The starting design was a 91-residue minibinder against translation initiation factor IF-3 from Paenibacillus, possibly a single domain of it. All structures and binding effects described here came from computation rather than experiment.

Target sequence: MALMMNDKIKAAEVELLDLEGQNLGYLATKKALQLAREQQADLVCINIMSSPPQCQLIARGKAKQVVQPKSSAPKKEKEIRLTPTIEQHDYDTKLKQCEKLLQSGHPVALVIKLSGKQGPQAKALLEQVIIDLKAYGKAATGIQLSGKQAAVTILPS

Starting design: GEEELKEYFEFFKQLEFTLMEDEEDPSIFIKSNGYWYRINAKDESKKQWDLLTKFVKIINKSEKKSYEKLKKKLSEEELMYLYYFFYLLVQ

The binder's three strands lay against a target surface that included P107, K138, A140 and L155, with binder W36 hydrogen bonding backbone to backbone with target K75. Its fourth helix met the target's N-terminal residues and the stretch from V67 to P69. Substitutions below always refer to the binder.

## Round 1: R38S/Y84F

R38, in the third strand, hydrogen bonded to target S71 and the backbone of P156 and S157, while Y84, in the fourth helix, rested on target A2, L3 and M4. With R38S/Y84F the modelled interface deteriorated. S38 kept the S71 bond and added one to target S72, but no longer reached the target's C-terminus. F84 retained its packing and added target K8. Either the shorter reach or the missing hydroxyl may have mattered.

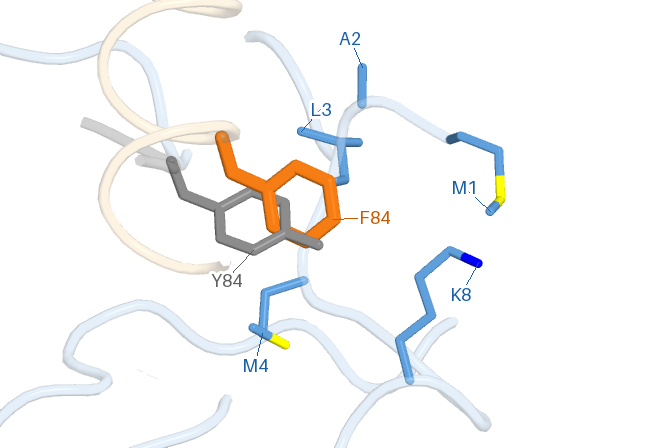
Y84F beside target M1 to M4 and K8, with the old side chain gray, the new one orange and target residues blue. These views use one predicted model apiece and draw its polar contacts as dashes; the text follows the consensus of the predictions, so the two can differ.

## Round 2: Y35F/E78L

Y35, in the third strand, lay against target P74 and K76, and E78, in the fourth helix, grazed target M49. The pair made the modelled interface much worse. F35 kept the same neighbors, but L78 found no stable partner and the binder shifted. Its fourth helix lost contacts with target M49, M4 and L3, suggesting that it had become less well seated.

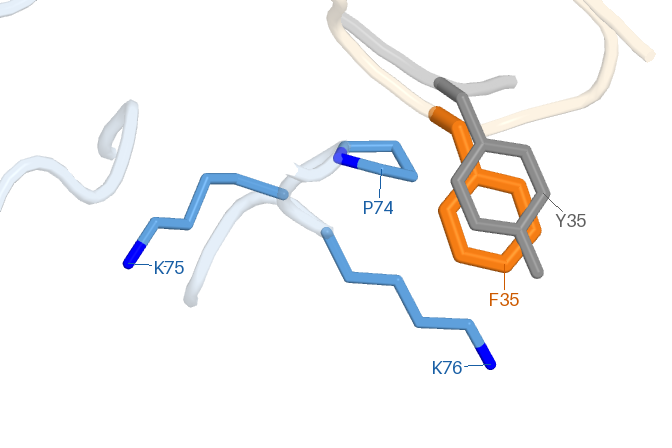
Y35F with target P74, K75 and K76.

## Round 3: M20W/L89S

M20, in the first strand, touched target K138 and L155, and L89, near the binder's end, covered target P69. The modelled interface deteriorated. W20 additionally reached target S157, and S89 traded its packing for a backbone bond to target S71. New backbone bonds formed elsewhere, but binder F29 and R38 lost hold of target P156. The bulky indole may have crowded that corner.

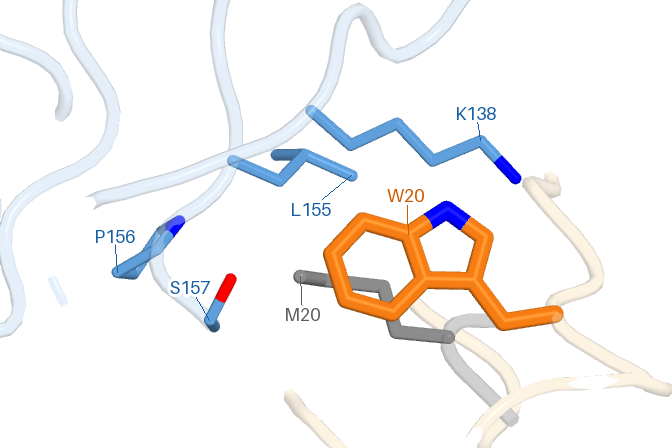
M20W with target K138 and L155 to S157.

## Round 4: K31R/E78I

K31, in the second strand, formed a salt bridge with target E77, and binder E78 only brushed target M49. These substitutions set the modelled interface back. R31 preserved the bridge, while I78 made no lasting contact. The same fourth-helix contacts disappeared as in round 2, hinting that a hydrophobic residue at 78 unsettled the helix.

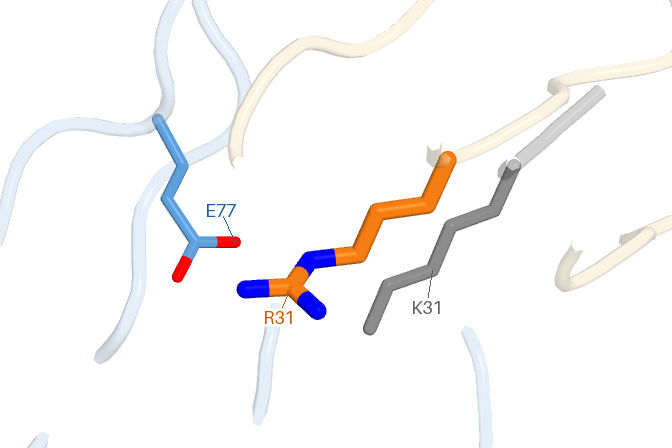
K31R with target E77.

## Round 5: R38Y/M80Q

R38 bonded to target S71 and the target's C-terminus, and M80, in the fourth helix, leaned on target M4. The modelled interface deteriorated sharply, and the binder could not be placed reliably. Losing arginine's flexible reach or methionine's nonpolar contact could have contributed.

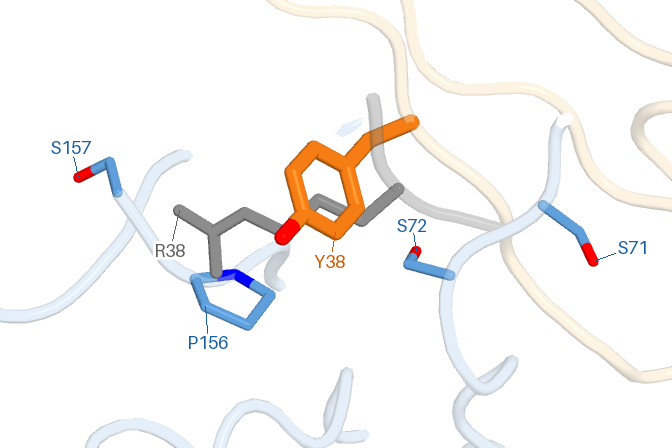
R38Y with target S71, S72, P156 and S157.

## Round 6: E23K/W36T/E77Q

Loop residue E23 paired with target K138, and the binder's own E77 skimmed target I48. W36 packed against target P107, T153 and L155 and hydrogen bonded to target K75 and E77. The result was a far poorer modelled interface, in a different pose. K23 had no stable partner, T36 paired with the backbone of target V66, and Q77 met target G21 and Q56. Reversing a charge while removing a large ring probably undermined the original site.

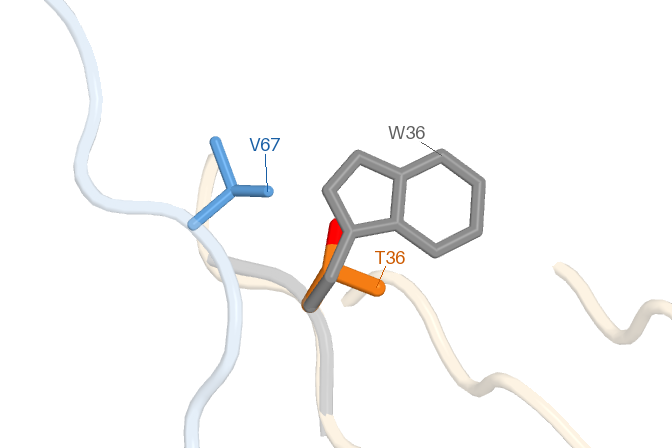
W36T with target V67, the old binder overlaid on the new pose.

## Round 7: F29I/W36T/E44Q

F29, in the second strand, sat on target L155 and P156, sharing L155 with W36, while loop residue E44 barely met target K70. A large deterioration of the modelled interface followed, with no dependable pose. Smaller, branched side chains at 29 and 36 probably could not cover the nonpolar patch around target L155.

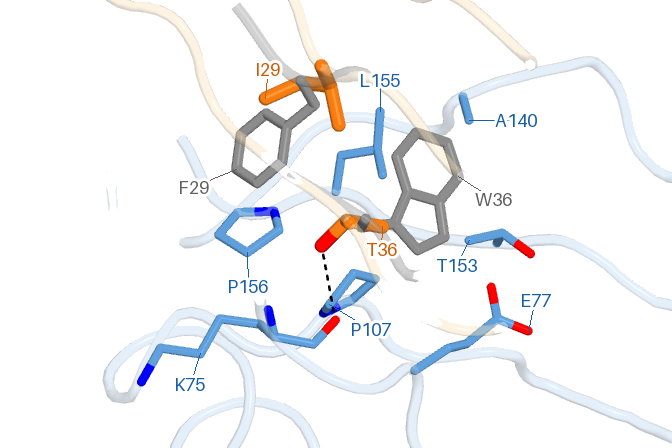
W36T/F29I with target K75, E77, P107, T153, L155 and P156.

## Round 8: F29L/Y35F

F29 contacted target L155 and P156, and Y35 contacted target P74 and K76. Here the modelled interface deteriorated greatly, leaving the binder's placement uncertain. Both replacements were hydrophobic, so greasiness alone seemed insufficient. The ring at 29 or the polar group at 35 may have been needed.

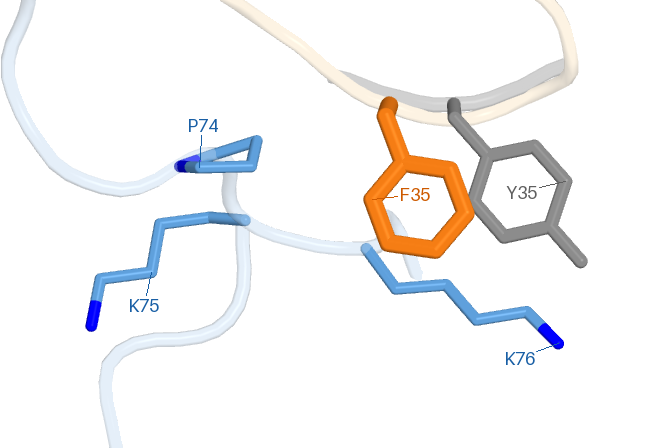
Y35F beside target P74 to K76.

## Round 9: Y84F/Y87L

Y84 and Y87, on the same face of the fourth helix, together covered target M1 to M4. The modelled interface fared far worse, and no convincing pose emerged. Both positions lost a hydroxyl, which may have suited the exposed backbone at the target's N-terminus.

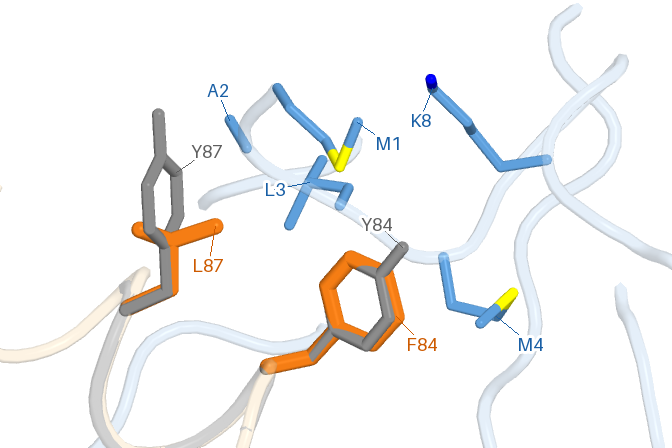
Y84F/Y87L with target M1 to M4 and K8, the variant overlaid on the earlier pose.

## Round 10: D22Q/M80I

Loop residue D22 lightly touched target K138, and M80 packed against target M4. The modelled interface deteriorated. Neither new residue held a steady contact, and the binder shifted, loosening W36 from target T153, Y84 from target M4 and L88 from target Q68. Branched isoleucine may have been a poor stand-in for long, flexible methionine.

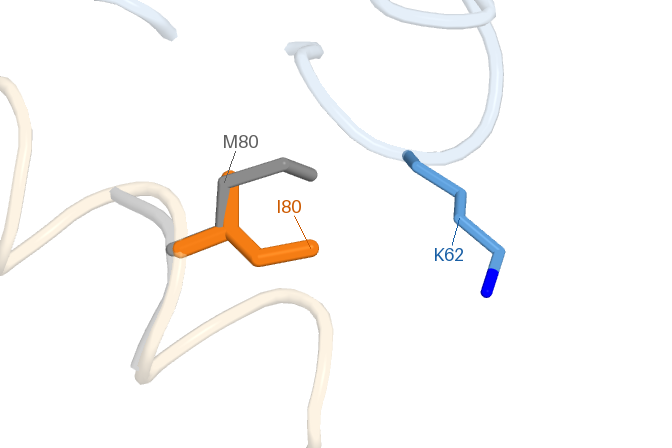
M80I with target K62, the old binder overlaid on the new pose.

## Round 11: W36V/L88N

W36 spanned target P107, T153 and L155. L88, in the fourth helix, nestled among target L3, V67 and P69 and made a backbone bond to target Q68. Replacing both badly degraded the modelled interface, and the pose was unresolved. Nonpolar packing was probably lost in both regions at once. Nothing had been carried forward, so the starting design remained the running best.

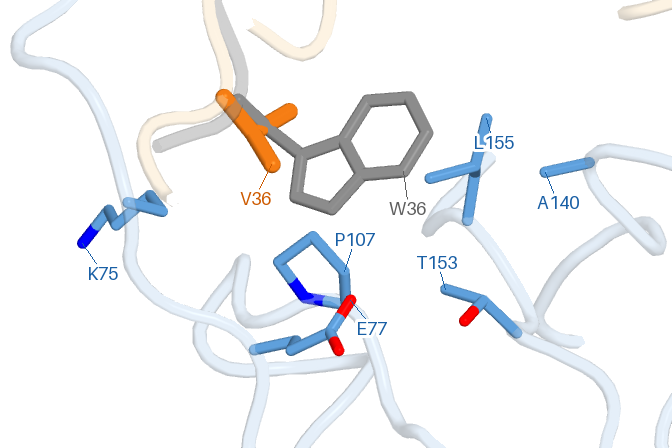
W36V with target K75, E77, P107, T153 and L155, the variant overlaid on the earlier pose.

## Round 12: M20L/F29W/Y84Q

M20 touched target K138 and L155, F29 touched target L155 and P156, and Y84 touched target A2 to M4. The modelled interface improved, and this variant became the running best.

L20 kept only target K138, while W29 extended its coverage to target P107. Q84 packed on target L3 and hydrogen bonded to the backbone of M4. Binder D22 gained a backbone bond to target K138. R38 lost its bonds to the target's C-terminus, which were apparently dispensable. The wider ring and the well-placed amide both plausibly helped, though neither was tested alone.

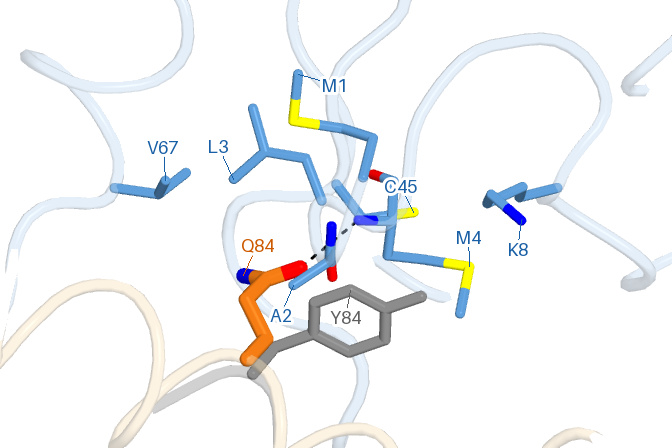
Y84Q with target M1 to M4, K8, C45 and V67.

## Round 13: T18V/W29F/Q84Y

T18, in the first strand, packed on target A140 and L155 and bonded to the A140 backbone. W29 reached target P107, and Q84 bonded to target M4. With these substitutions the modelled interface deteriorated, so they were dropped. V18 kept the packing but lacked a hydroxyl for the bond, F29 fell short of target P107, and Y84 bonded to target A2 instead. This fitted the reading of round 12, although T18V could also have explained the decline.

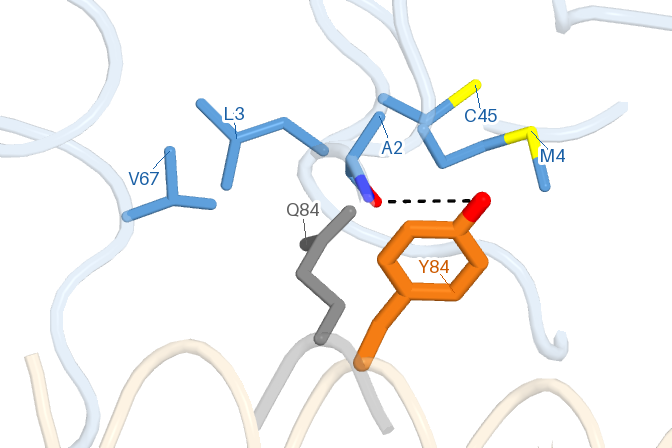
Q84Y with target A2 to M4, C45 and V67.

## Round 14: Y37E/K47R/M80A

Y37, in the third strand, lay on target P74. K47, in the second helix, packed on target M49 and bonded to its backbone, and M80 met target M4. The modelled interface came out poorer, leaving the running best unchanged. E37 still touched target P74 and added a bond to S71, and R47 behaved like the lysine. A80 scarcely reached target M4, and binder D43 lost target K70. Reduced nonpolar coverage probably outweighed the new bond.

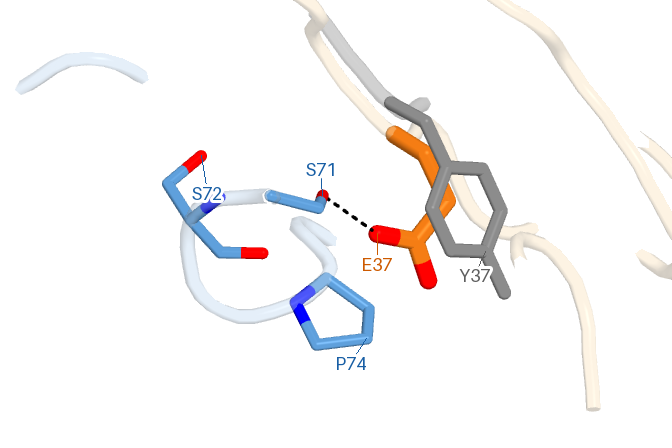
Y37E with target S71, S72 and P74.

## Round 15: Y35W/L51Y

Y35 rested on target P74 and K76, and L51, in the second helix, on target M49. The modelled interface improved, and both substitutions were kept. W35 added target K75 and Y51 stayed on target M49, while binder E23 lost a bond to target S157 and I39 lost target S71. The indole may have covered the proline and lysine stems more fully while retaining a polar group that phenylalanine lacked, though L51Y could have shared the credit.

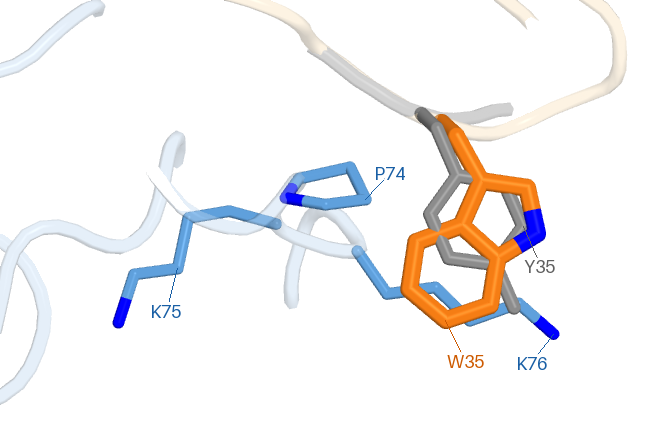
Y35W with target P74, K75 and K76.

## What the predictions favored

The best design overall carried M20L/F29W/Y35W/L51Y/Y84Q. Its interface was confidently modelled and better than the starting one.

Final design: GEEELKEYFEFFKQLEFTLLEDEEDPSIWIKSNGWWYRINAKDESKKQWDYLTKFVKIINKSEKKSYEKLKKKLSEEELMYLYQFFYLLVQ

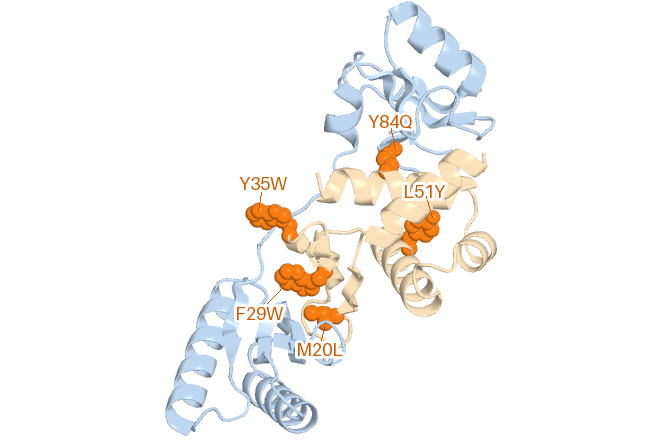
The final complex, with the target pale blue, the binder pale orange and side chains that differ from the start as orange spheres.

The predictions favored large aromatics on the binder's strands: W29 and W36 over target P107 and L155, and W35 and Y37 along target P74 to K76. Polar partners surrounded them, with binder T18 at the target A140 backbone, acidic E23 at target K138 and basic K31 at target E77. Binder L20 and Y51 provided packing on target K138 and M49.

On the fourth helix, they favored Q84 as a hydrogen-bond partner for the target's N-terminal backbone, with M80 and Y87 packing nearby and hydrophobic F85, L88 and L89 around target P69.

They disfavored smaller side chains at binder positions 29 and 36, phenylalanine at 35 or 84, hydrophobic residues at 78 and the replacements tried for M80. Every round combined substitutions, so these preferences for individual positions remained inferences.